Substitutions in a nanobody against an archaeal DUF7352 domain-containing protein

Target, the DUF7352 domain-containing protein: MKIFKYELKITDYQSLYLFEGAKILHIAEQDGKLFLWALVNPVAKHSWTVKIRIVGKGDSFNDIEEFPDFLGTAIMRSGSLVFHVFANLETKKQ

Starting nanobody, numbered sequentially along the chain: QVQLQESGGGLVQAGGSLRLSCAASGSPIEIFPVGWYRQAPGKQREFVAISAGEETYYAGSVKGRFTISRDNAKNTVYLQMNSLEPEDTAVYYCNVNKPGRDYWGQGTQVTVSA

A model of the two together, with the target as the first chain:
């Protein structure tokens, strides 16, 4: 197993394609960009889709039931930008 | 749908170099795991290299000699193969690992003579 880093685009919705069996570890800013770290098997034969929802401070989040899994909060630009990252991890099990 | 076409294979003497290319069409491959596998006659297909997210990973037998890279503007993945050995002789396959379905190219033959 290896720890891989994935850039997340700052957008409301996106999909991340991880190796089957991946475990999401952390969400953080690095060098002005938003990243996700995952523990992965880089020789897994299949991959999963992880659907990701990013919510800014004060933004509406009306579809929480579609993204029930909280991954973390990234604080960027010395605190002036705050992003909360959600996912639906149940779909990756299938 | 993704279609993959490998190229750049051929016959080379031991110690030589080759650069394989894998051109993708039908959809962008930037966001998916992409990699190289190889199969020698009578053997199972084996892992060579993978690129995913911000990372690359190599089989122990090729680490330090082979380099995977991408050109997303060309929707293309490369395998630079240096210090080739006869044991590297195989058909090399490009792979895009999408949920629900893997995509494979037709393969390109690499033959390394002593």
């Amino acid at each position: 197993m290896k720890i891989f880093k994935y850039e997340l685009k700052i957008t409301d919705y996106q999909s991340l394609y991880l190796f089957e069996g991946a475990k999401i570890l952390h969400i953080a800013e690095q060098d002005g960009k938003l990243f996700l770290w995952a523990l992965v098997n880089p020789v897994a034969k299949h991959s999963w889709t992880v659907k990701i929802r990013i919510v800014g401070k004060g933004d509406s989040f009306n579809d929480i039931e579609e993204f029930p899994d909280f991954l973390g909060t990234a604080i960027m630009r010395s605190g002036s930008l705050v992003f909360h990252v959600f996912a639906n991890l149940e779909t990756k099990k299938q | 749908q993704v279609q993959l076409q490998e190229s750049g294979g051929g016959l080379v003497q031991a110690g030589g170099s080759l650069r394989l290319s894998c051109a993708a069409s039908g959809s962008p491959i930037e966001i998916f795991p992409v990699g190289w596998y190889r199969q020698a006659p009578g053997k199972q297909r084996e892992f060579v290299a993978i690129s995913a997210g911000e990372e690359t990973y190599y089989a122990g037998s090729v680490k330090g000699r082979f380099t995977i890279s991408r050109d997303n503007a060309k929707n293309t993945v490369y395998l630079q193969m240096n210090s080739l050995e006869p044991e590297d002789t195989a058909v090399y396959y490009c792979n895009v690992n999408k949920p629900g379905r893997d995509y494979w190219g037709q393969g390109t033959q690499v033959t390394v003579s002593a």

Every structure and binding outcome here is computed, and none is measured.

1. Mutant A52G is predicted to lower affinity. In the binder's CDR2, A52 rests against the target's F4 and F19, whereas glycine only grazes F4 and Y6. Binder I50 picks up a contact with target P42, but this apparently does not make up for the missing methyl group in this design.

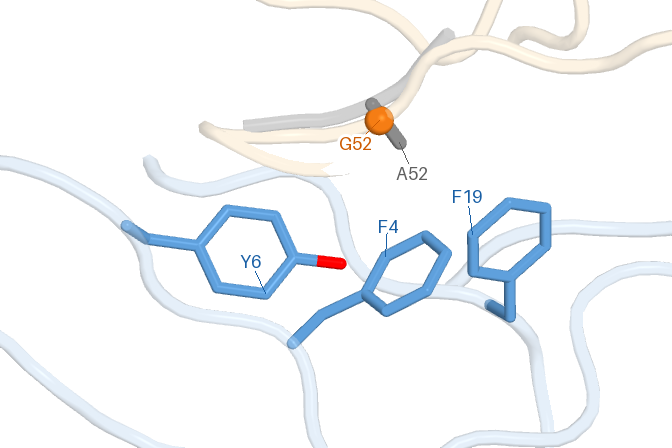
A52G beside target F4, Y6 and F19, with the old side chain in gray, the new one in orange and target residues in blue. Throughout, dashed lines are the polar contacts of just the one model drawn; only those that persist from model to model count as bonds in the text.

2. With E54S, the modelled binder underperforms the running best. Both residues at this CDR2 position touch target K5 and form a backbone-to-backbone hydrogen bond with it, but only glutamate also lies against target Y6 and F35. Serine removes a negative charge close to target E7, so the lost packing probably outweighs any relief from repulsion.

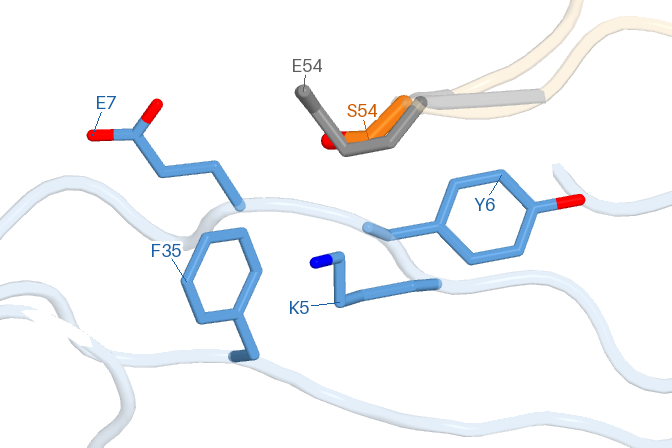
E54S with target K5, Y6, E7 and F35.

3. For Y57W, predicted binding deteriorates sharply. The CDR2 tyrosine sits against target K2 and P42, and with tryptophan the binder has no reliable placement. The larger ring may not fit, although there are no dependable new contacts from which to judge.

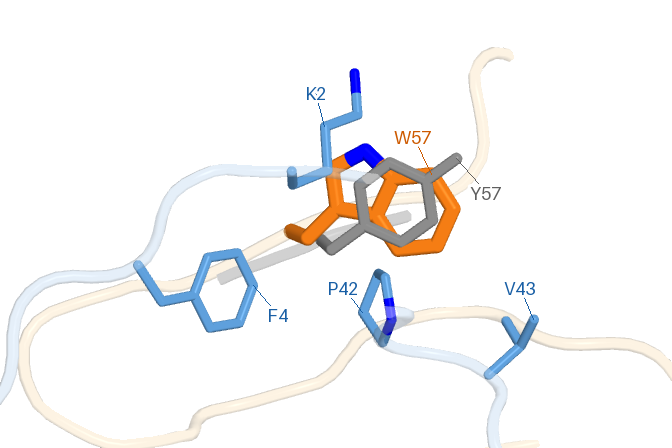
Y57W with target K2, F4, P42 and V43.

4. Mutant E55D is predicted to enhance affinity and becomes the running best. Either acid at this CDR2 position leans on target F4 and hydrogen-bonds to the backbone of target K5, so the contacts do not explain the gain. One possibility is that the shorter side chain gives up less freedom in making the same bond.

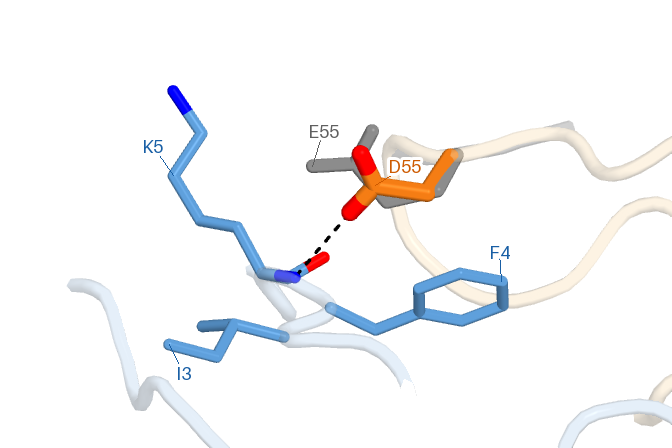
E55D with target I3, F4 and K5.

5. With F32D, the binder falls far short of the running best in prediction. F32 in CDR1 packs against target Y17, which aspartate scarcely reaches, and binder P99 also loses its contact with target S47. A short, charged side chain is likely a poor substitute for a ring against the tyrosine.

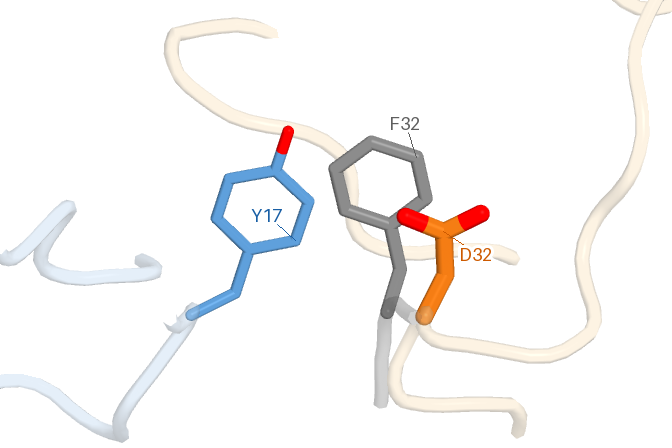
F32D next to target Y17.

6. For F32K, predicted binding weakens. Lysine does keep the contact with target Y17, presumably through its hydrocarbon stem. Taken with the aspartate mutant, this suggests that reaching Y17 helps, but that a broad aromatic face suits it better than a flexible, charged chain.

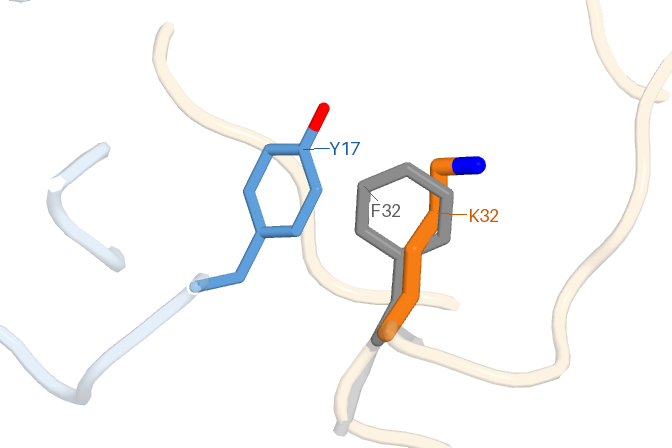
F32K next to target Y17.

7. Mutant F32D/D55Y is predicted to lower affinity greatly. It replaces both the ring against target Y17 and the acid bonded to the backbone of target K5, and no trustworthy pose emerges. Since F32D alone already carries a large penalty, the effect of tyrosine at 55 cannot be separated out.

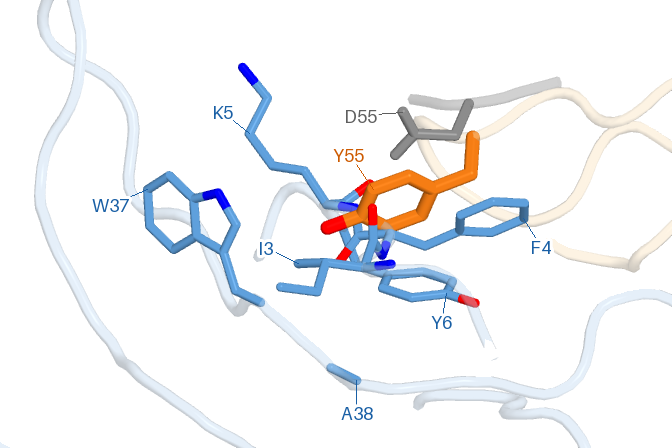
D55Y, with the mutant laid onto the earlier design's pose, among target I3, F4, K5, Y6, W37 and A38.

8. With N97K, the modelled binder outperforms the running best and takes its place. In CDR3, N97 touches target H46 and hydrogen-bonds to target A44, K45 and S47. Lysine gives up the side-chain bonds to S47 but keeps its own backbone bond to that residue, the bonds to the A44 and K45 backbone, and the H46 contact. It adds packing against target F19 and K45, while binder P33 gains a contact with target S47. Lysine plausibly suits this loop because its stem supplies nonpolar surface while its amino group donates hydrogen bonds to backbone carbonyls.

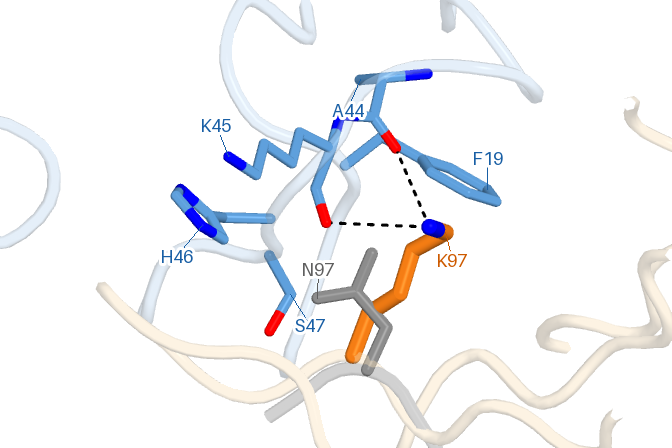
N97K with target F19, A44, K45, H46 and S47.

9. For Y57R, predicted binding drops steeply. The tyrosine that lay against target K2 and P42 is gone, and the binder finds no convincing pose. Arginine would bring a positive charge near K2, but tryptophan fares badly without a charge, so size may be the shared problem.

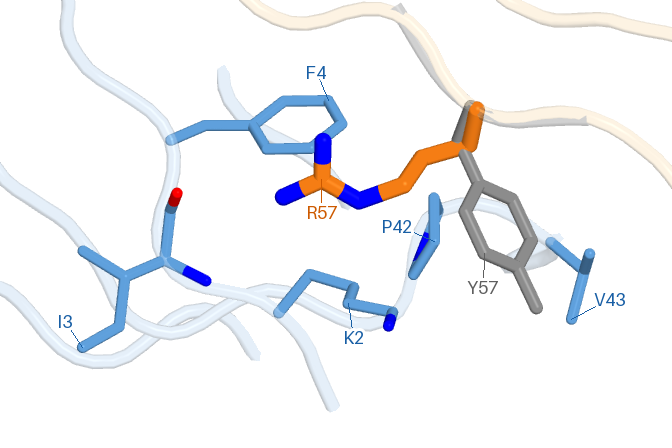
Y57R, with the mutant laid onto the earlier design's pose, near target K2, I3, F4, P42 and V43.

10. Mutant K97E is predicted to reduce affinity. Glutamate touches target H46 and S47 and bonds to the S47 backbone, but loses the packing on target F19 and K45 and the bonds to the A44 and K45 backbone. Binder P33 also leaves target S47, while binder Y57 and P99 gain contacts with target V43 and Q94, respectively. Asparagine and lysine can both donate hydrogen bonds to carbonyls and a carboxylate cannot, which may account for the decline.

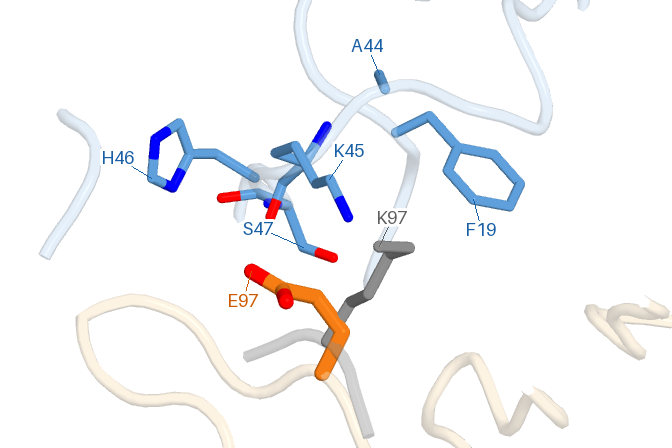
K97E with target F19, A44, K45, H46 and S47.

11. With F32S/E54P, the modelled binder performs far below the running best. The pose shifts: S32 has no lasting contact with the target, and P54 lies against target V82 instead of K5 and F35. Serine lacks the ring that met target Y17, and proline lacks the backbone NH used in strand-like pairing. Either substitution, or both, could be responsible.

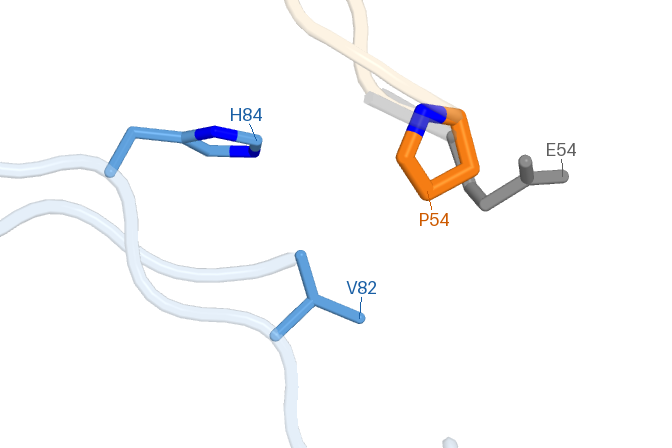
E54P near target V82 and H84, with the old binder laid onto the new pose.

12. For I31P/Y57D, predicted binding improves, and both substitutions enter the running best. P31 in CDR1 touches target Y17 as isoleucine did. D57 gives up the contact with target P42 but stays against target K2 and forms a salt bridge with it. In CDR3, binder K98 gains a backbone-to-backbone hydrogen bond with target S47 and binder D102 meets target K45, while binder K97 loses its bond to the K45 backbone. Proline may stiffen CDR1, and a smaller residue may fit better at 57, but neither substitution is tested alone.

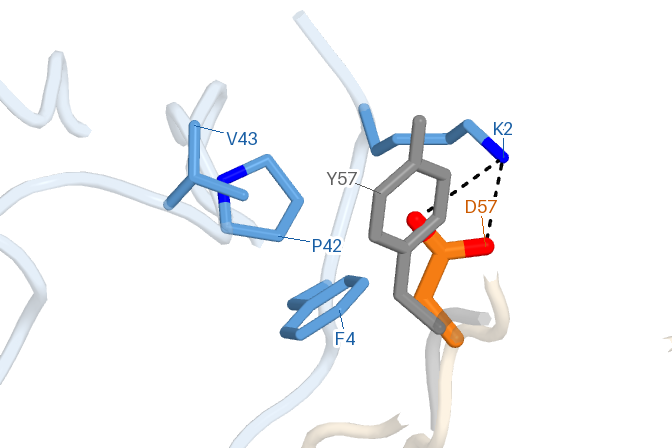
Y57D with target K2, F4, P42 and V43.

13. Mutant E54L is predicted to preserve affinity, and the running best stays as it is. Leucine keeps the backbone bond to target K5 and the packing on K5 and F35, and it removes the like charge near target E7. Set beside serine, this suggests that position 54 needs enough side chain to reach F35, and that charge matters little.

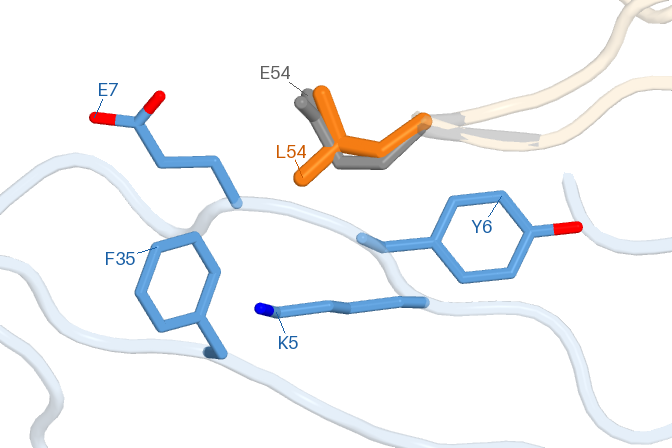
E54L with target K5, Y6, E7 and F35.

14. With D102Q, the modelled binder performs like the running best, so D102 remains. This CDR3 aspartate touches target K45 and H46, while glutamine touches only K45. Neither the negative charge nor the H46 contact appears to contribute much from this position.

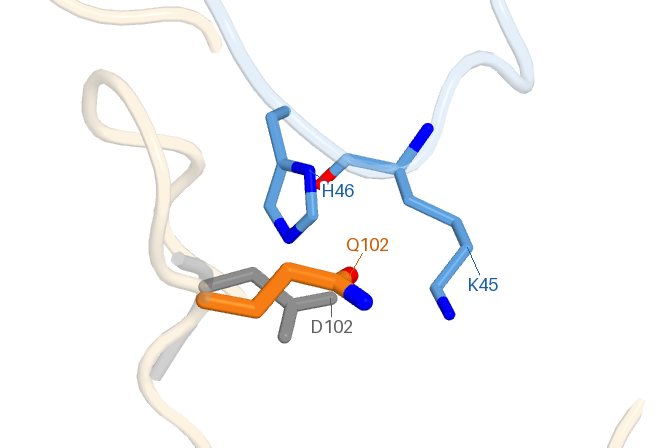
D102Q with target K45 and H46.

15. For D57G, predicted binding holds steady, and D57 is kept. Glycine loses both the packing and the salt bridge with target K2 and only brushes target F4, while binder I50 gains a contact with F4. The salt bridge therefore seems dispensable. The earlier gain from I31P/Y57D may owe more to the proline, or to removing the tyrosine, than to the added charge.

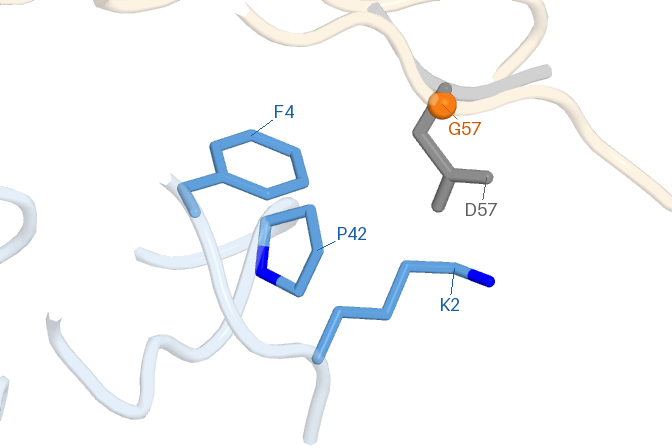
D57G with target K2, F4 and P42.

16. Mutant A52G/E54L is predicted to leave affinity about the same and is not carried forward. L54 retains glutamate's bond and packing with target K5 and F35. G52 trades alanine's packing on target F4 and F19 for glancing contacts with F4, K5, Y6 and F19. Because E54L alone is neutral, the glycine seems to cost little here, unlike in the starting design. The contacts do not clearly explain the difference.

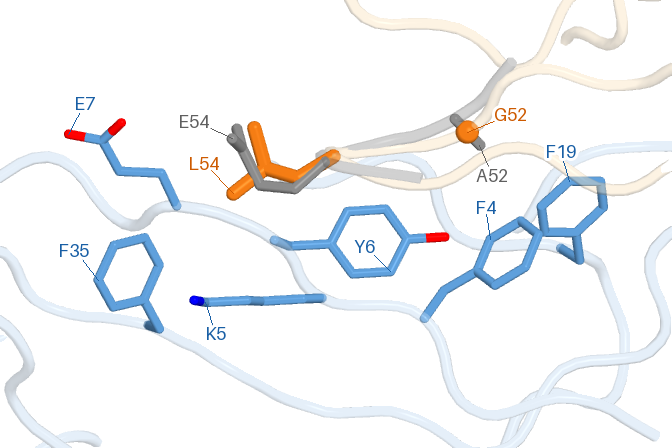
E54L and A52G with target F4, K5, Y6, E7, F19 and F35.

17. With E54L/D102Q, the modelled binder is on a par with the running best, which is retained. L54 again holds target K5 and F35, and Q102 touches target K45 without H46. Each substitution is neutral alone, and removing both negative charges reveals no combined effect.

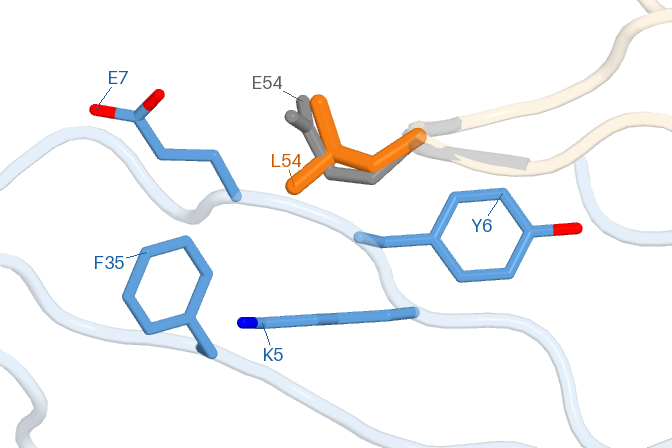
E54L with target K5, Y6, E7 and F35.

18. For A52G/K98M, predicted binding is essentially unchanged, and neither substitution is adopted. G52 again only skims target F4, K5, Y6 and F19, and binder P99 loses its contact with target S47. M98 keeps the backbone-to-backbone bond that lysine made with S47, consistent with a position that works through its main chain.

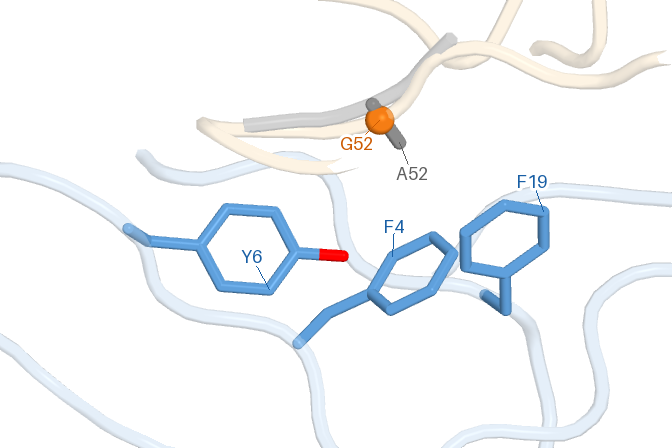
A52G with target F4, Y6 and F19.

The best design overall is I31P/E55D/Y57D/N97K, which is predicted to bind far better than the starting nanobody.

Final sequence: QVQLQESGGGLVQAGGSLRLSCAASGSPIEPFPVGWYRQAPGKQREFVAISAGEDTDYAGSVKGRFTISRDNAKNTVYLQMNSLEPEDTAVYYCNVKKPGRDYWGQGTQVTVSA

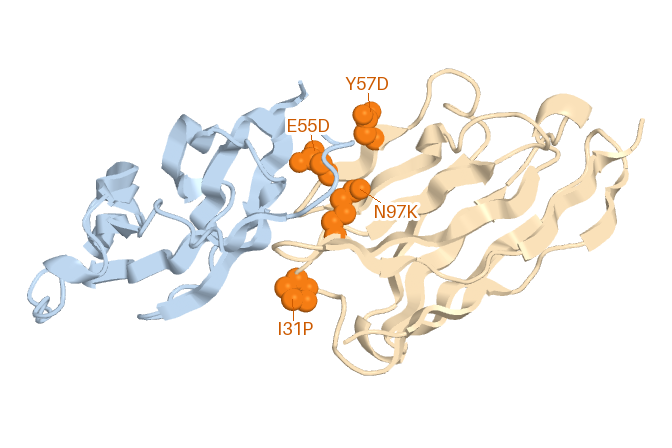
The whole final complex, with the target in pale blue, the binder in pale orange and the side chains that differ from the start as orange spheres.

On this target, the predictions favor a binder that covers the aromatic residues F4, Y17 and F19 and hydrogen-bonds to the backbone at K5 and around A44 to S47. Against target Y17, they favor phenylalanine at binder position 32, flanked by P31 and P99. Binder P33, I50 and A52 cover target F19, and framework F47 meets target V43, although of these only position 52 is varied.

In CDR2, the predictions favor a residue at 54 that pairs with the target's K5 backbone and reaches F35, with glutamate and leucine serving equally. Aspartate is preferred to glutamate at 55, and a small residue suffices at 57, with or without a salt bridge to target K2. In CDR3, they favor lysine at 97, a long hydrogen-bond donor that also packs against target F19. Positions 98 and 102 tolerate the replacements tried.

The substitutions to avoid, by the same predictions, are aspartate or lysine at 32, serine at 54, tryptophan or arginine at 57, and glutamate at 97, along with the pairs F32S/E54P and F32D/D55Y. Alanine remains the safer choice at 52, since glycine is tolerated only in the later designs.